Side-chain changes in a nanobody against a peptidyl-prolyl isomerase

The target is a Bacteroidaceae peptidyl-prolyl cis-trans isomerase: MSKKIYLFSLVLLTLAFVSCSETEEVGKYDNWRARNEAYIDSLANVYATASGRGGLERIEMLTAPGNYIYYKVMPSMTDHVVKAGSPKYTDYVKVYYKGTNILGEYFDGNFKGDNPVVNEENPSEGDSPTTIFQVSGVITGWGEVLQRMEVGDRWKVYIPWEYAYGSSGTTGILGYSALVFDITLLDFATTEAELK

The starting nanobody, numbered sequentially like the target, is: QVQLQESGGGLVQAGGSLRLSCVASGRISSDFHMVWFRQAPGKERKFVAAILGAYTDYAESVKGRFTISRDNAKNTVHLQMNSLKPEDTAVYYCHSINYLQGLEYWGKGTQVTVSS

A model of the two together, with the target as the first chain:
């Protein structure tokens, strides 16, 4: 059994929580590679042809010069630690994040809805949990992005499949999937203990 | 090294209930997804239920009958299975994954057999 068949089956079952109207076995993900590449190409085209349209920005990858990760600046949190600079490759970061594929289908994250819950007016639900990652231990696209973010930044980032799970994918993510992440950088430090 | 250990499987009459548990050893934080899969004889492993970060999800065939829950203090996930049917007969596997870190773990499985 190929990894594509297994991963596609898992993604379908996961997506049944969000959508349950699939009428064809694999029609939702037809031409998946081409669609994911076109999605990223459309961002590159927008960036190239329309300055200021929707606030689309980019970083050039340090590990792949001439290649870019596109992003949009989102409304940032107003209550965050004051810290200059950006995380280094060996640092730990504390984040809110949410990830989807190009269809908007959730696969990972630590908050519900459109925004993390912080100092919520309904305290019985509590704040969204935070997550600590080491920059060097995450997927390539995240590593590149985190090292360019500053504390308080919230970016919606569009990571090409080459800098995510590649042609093979992983459990729950088909090969050739571009990923869309909403990332808020809350803090960073040289050790994990400093962030707890 | 993380290891996942399932328990709570067994033989049950149709209409009955079982509660599966999966205990993680080692470092499994709340940001790991916890997923139940099942595999009937001669068939592919299929998704059953998950806690995926902030969300839960269920296969259509188990919605309303199965409930997934998580006890982070004990590194344990549970699958409460009610109104069991013969088609629920399978080996049930616990799965854990952290996408950002590329870490993935599978349990050895526990047999659930539902007699008619």

All structures here are computed, and every effect on binding is a prediction drawn from them, not a measurement.

Carrying p.His33Ile/p.Ala59Val, the binder is predicted to bind far worse than the starting design, and no reliable pose emerges. In CDR1, His33 hydrogen-bonds to the target's Asp108 and Phe107 backbone, while Ala59 in CDR2 has no steady contact. Isoleucine's side chain cannot form those bonds, a likely cause, although the two changes are not tested separately.

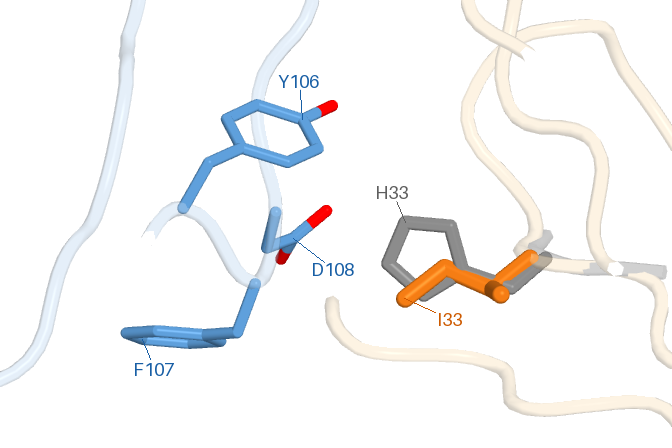
The p.His33Ile change, laid onto the earlier pose beside target Tyr106, Phe107 and Asp108, with the old side chain gray, the new one orange and target residues blue. The close-ups each come from a single predicted structure, whose polar contacts are dashed; a bond that most other predictions lack is treated as absent in the text.

The p.Tyr55Phe substitution enhances predicted affinity and gives a new incumbent. This CDR2 tyrosine packs on the target's Tyr106 and Lys112 and hydrogen-bonds to the Gly113 backbone. In a shifted pose, phenylalanine lies against Asn110, Phe111 and Lys112 instead. Shedding the hydroxyl seems to let the ring settle better along this loop.

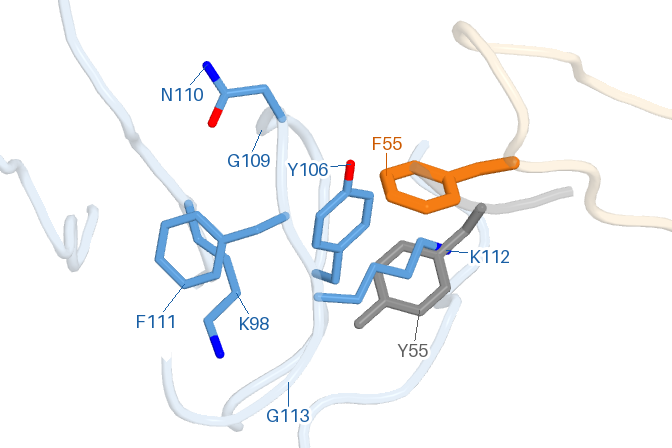
The p.Tyr55Phe change with target Tyr106 and Asn110 through Gly113.

Against the target, the p.Val35Ile variant is expected to perform on par with the incumbent, so it is not kept. Val35 in CDR1 has no steady contact, and the larger isoleucine only grazes target Thr171. The pose shifts and binder His95 gains a hydrogen bond to that threonine, without evident benefit.

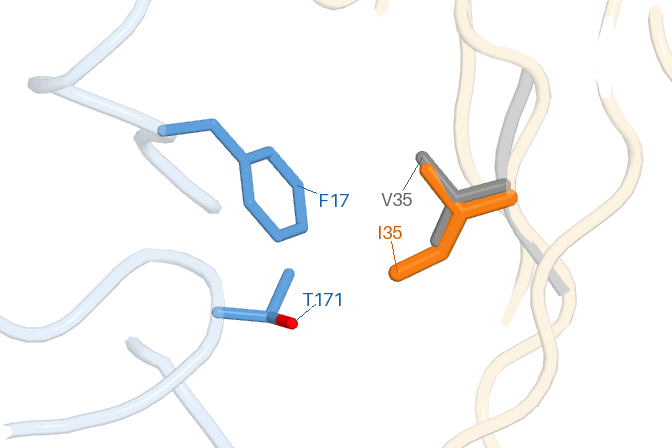
The p.Val35Ile change with target Phe17 and Thr171.

With p.Val35Met/p.Leu100Tyr, the binder is predicted to bind far worse than the incumbent, and its placement becomes uncertain. Leu100 in CDR3 nestles among the target's Tyr97, Phe133, Val138, Trp142 and Phe181, sharing a backbone hydrogen bond with Ile139. A bulkier, more polar tyrosine may not fit this hydrophobic pocket, though the methionine could also contribute.

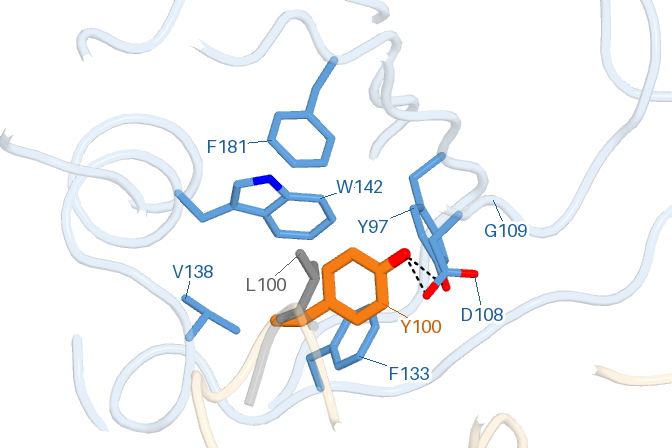
The p.Leu100Tyr change with target Tyr97, Phe133, Val138, Trp142 and Phe181.

The p.Asp31Glu/p.Tyr58Leu pair reduces modeled affinity and is set aside. Either acid at CDR1 position 31 rests on target Thr131, and neither residue at CDR2 position 58 makes steady contact. The pose moves, but the contacts do not explain the loss.

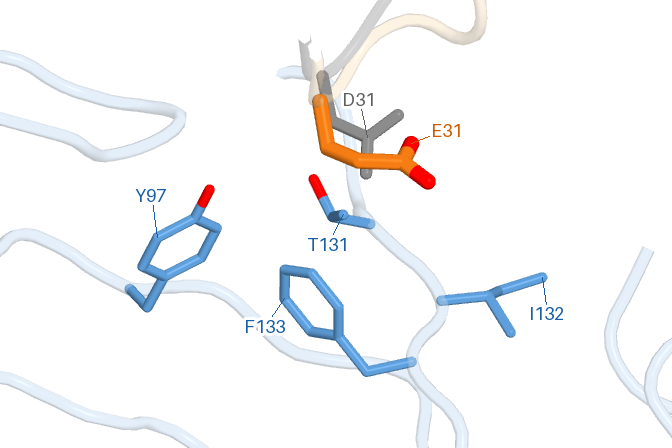
The p.Asp31Glu change with target Tyr97, Thr131, Ile132 and Phe133.

The p.Asn98Tyr variant is expected to perform far worse than the incumbent. Asn98 in CDR3 brushes target Phe133, whereas tyrosine finds no steady partner. As the pose shifts, binder Phe55 leaves the target's Asn110 and Phe111 for Tyr106, and binder Arg27 gains a salt bridge to target Glu192. The large ring may disturb how CDR3 sits, at a cost the new contacts do not repay.

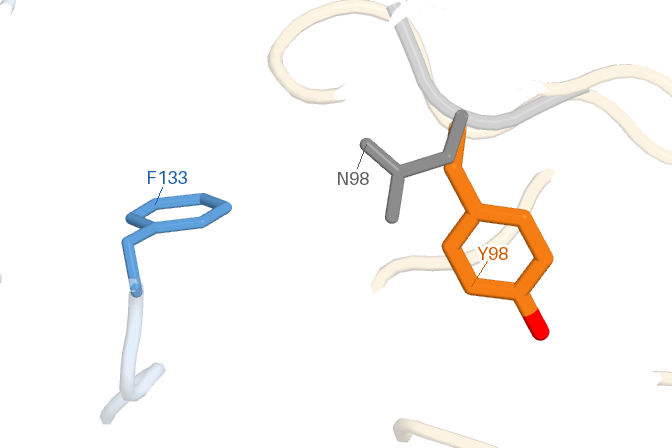
The p.Asn98Tyr change with target Phe133.

Carrying p.Leu52Gln/p.Gln101Arg, the binder is predicted to bind better, and it becomes the incumbent. Leu52 in CDR2 only skims the target's Tyr106, Asp108 and Gly109; in the shifted pose, the glutamine amide hydrogen-bonds to all three, reaching Gly109 through its backbone. In CDR3, arginine keeps Gln101's packing on target Phe133 and adds a hydrogen bond to the Ile132 backbone. Both supply polar partners, and the credit cannot be divided.

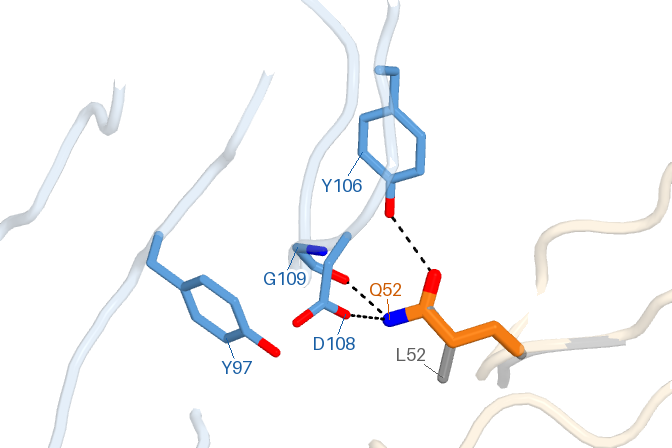
The p.Leu52Gln change with target Tyr97, Tyr106, Asp108 and Gly109.

The p.Tyr99Trp substitution sharply reduces predicted affinity and leaves no dependable pose. Tyr99 in CDR3 packs against the target's Phe107, Asp108, Tyr165, Thr170 and Ile173. It also hydrogen-bonds to the Thr171 backbone and, through its own backbone, to Tyr165. Tryptophan is aromatic too, but it is wider and lacks the hydroxyl, so it probably cannot reproduce this fit.

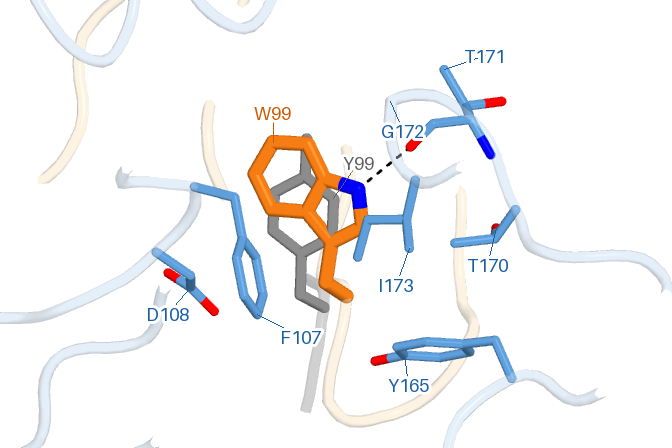
The p.Tyr99Trp change with target Phe107, Asp108, Tyr165 and Thr170 through Ile173.

Against the target, the p.Ala54Arg/p.Tyr99Arg variant is expected to fare far worse than the incumbent, again without a trustworthy pose. Ala54 in CDR2 has no steady contact at this stage. Trading the well-packed Tyr99 ring for a flexible, charged chain is the likelier cause, even with the target's acidic Asp108 nearby, but neither change is isolated.

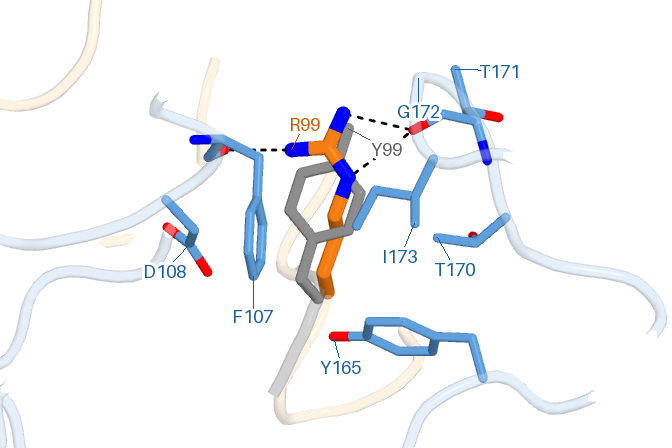
The p.Tyr99Arg change with target Phe107, Asp108, Tyr165 and Thr170 through Ile173.

With p.Ser30Asp, the binder is predicted to bind like the incumbent, which stays in place. Neither serine nor aspartate at this CDR1 position makes steady contact, so the added charge presumably faces solvent.

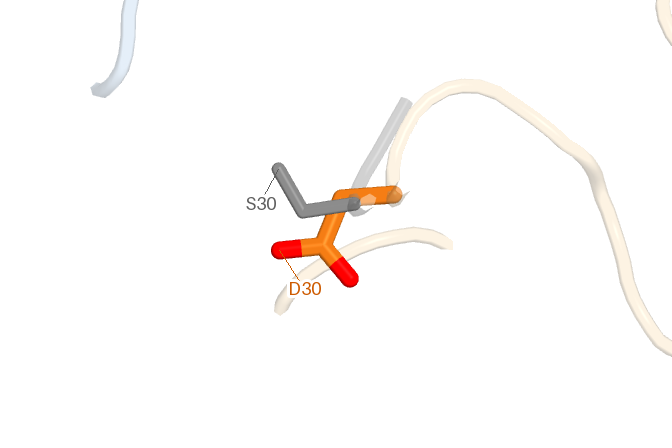
The p.Ser30Asp change, with no target residue close enough to be drawn.

The p.Phe55Glu substitution lowers computed affinity. In the incumbent, Phe55 spans the target's Tyr106, Asn110, Phe111 and Lys112. Glutamate, in a shifted pose, keeps only Lys112, packing against it and forming a salt bridge. One ion pair appears to be worth less here than the broad face of a ring.

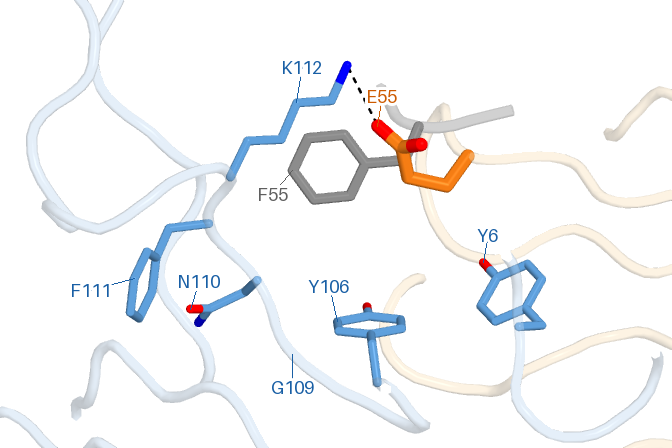
The p.Phe55Glu change with target Tyr106 and Gly109 through Lys112.

The p.Tyr99Asn variant is expected to perform far worse than the incumbent and cannot be placed with confidence. Asparagine can form hydrogen bonds but is probably too short to fill the space among target Phe107, Tyr165 and Ile173. Together with the tryptophan and arginine variants, this suggests a site matched closely to tyrosine.

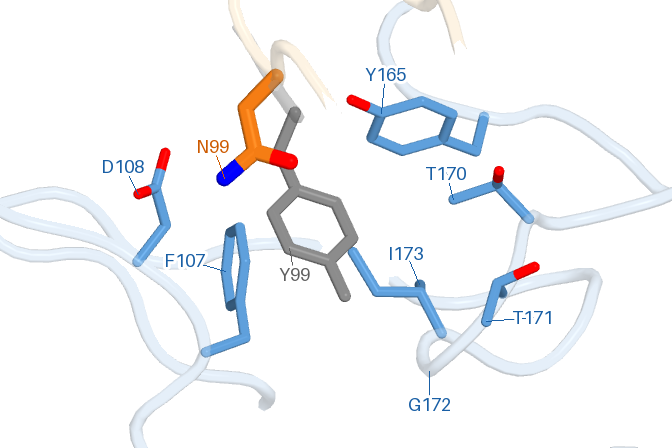
The p.Tyr99Asn change, laid onto the earlier pose beside target Phe107, Asp108, Tyr165 and Thr170 through Ile173.

Carrying p.Arg101Glu, the binder is predicted to bind far worse than the incumbent, with no well-defined pose. Glutamate cannot donate arginine's hydrogen bond to the target's Ile132 backbone. The original glutamine also lacks that bond yet docks, so negative charge beside target Phe133 is the more plausible problem.

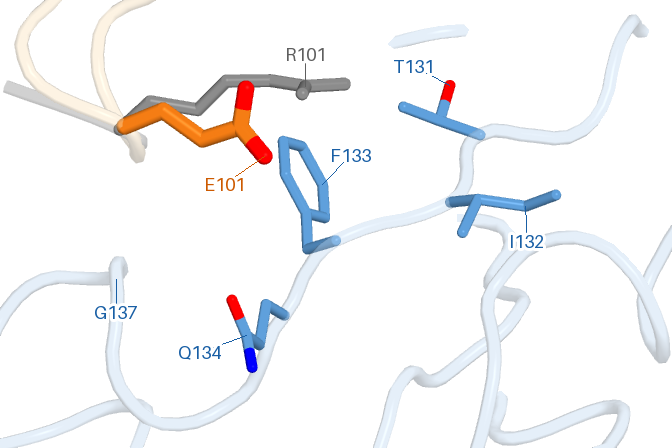
The p.Arg101Glu change with target Thr131 through Gln134 and Gly137.

The p.Arg101Leu/p.Glu104Arg pair is neutral with respect to modeled affinity and is not retained. Leucine gives up the bond to target Ile132 but packs on Phe133 and Gly137. Further along CDR3, Glu104's hydrogen bond to target Thr171 gives way to an arginine that bonds to and packs on Thr170. The pose shifts, with binder Phe37 reaching target Phe17 and binder His95 bonding to Thr171. Gains and losses may simply cancel.

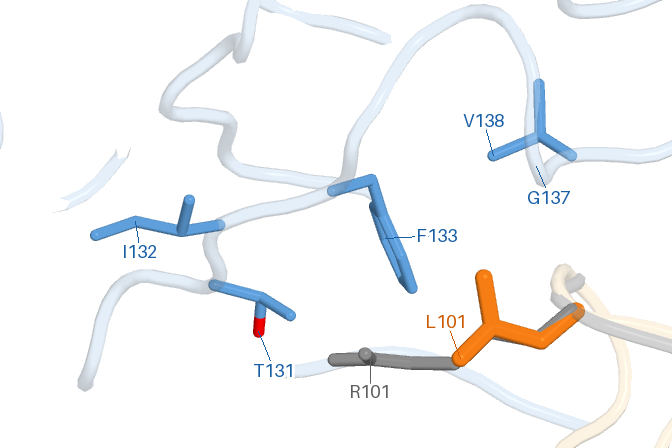
The p.Arg101Leu change with target Thr131, Ile132, Phe133, Gly137 and Val138.

Against the target, the p.Gly53Phe variant is expected to outperform the incumbent, and it takes its place. Gly53 in CDR2 makes no steady contact, whereas phenylalanine packs on the target's Asn110 and Pro129. The accompanying shift costs binder His33 its hydrogen bond to the Phe107 backbone, and binder Gln52 its bonds to Tyr106 and Gly109. The added packing apparently outweighs these losses.

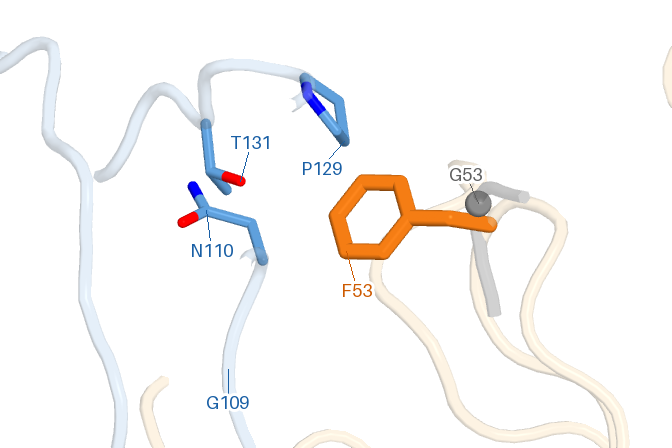
The p.Gly53Phe change with target Gly109, Asn110, Pro129 and Thr131.

The best design overall carries p.Leu52Gln/p.Gly53Phe/p.Tyr55Phe/p.Gln101Arg. It is predicted to bind far better than the starting nanobody, through a confidently modeled interface.

Its sequence is: QVQLQESGGGLVQAGGSLRLSCVASGRISSDFHMVWFRQAPGKERKFVAAIQFAFTDYAESVKGRFTISRDNAKNTVHLQMNSLKPEDTAVYYCHSINYLRGLEYWGKGTQVTVSS

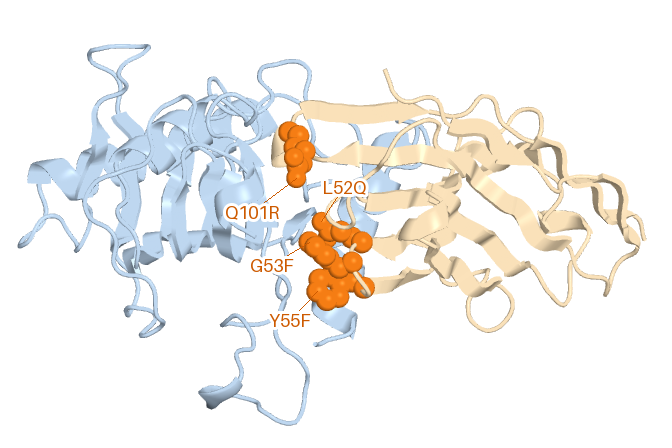
The whole final complex, with the target pale blue, the binder pale orange and the side chains that differ from the start as orange spheres.

The predictions favor a binder anchored by CDR3, with tyrosine at 99 among the target's Phe107, Tyr165 and Ile173, and leucine at 100 in the hydrophobic pocket lined by Tyr97, Phe133, Trp142 and Phe181. Binder position 101 suits a side chain that packs on target Phe133, such as arginine, which also bonds to the Ile132 backbone. In CDR2, phenylalanines at 53 and 55 are favored against the target's Asn110, Pro129 and Lys112. The binder's His33 and Gln52 supply hydrogen bonds to target Asp108, and its Glu104 to Thr170 and Thr171.

The predictions argue against replacing the binder's Tyr99, placing tyrosine at 98, or putting glutamate at 55 or 101. Replacing His33 or enlarging Leu100 also looks risky, although that evidence comes only from paired changes.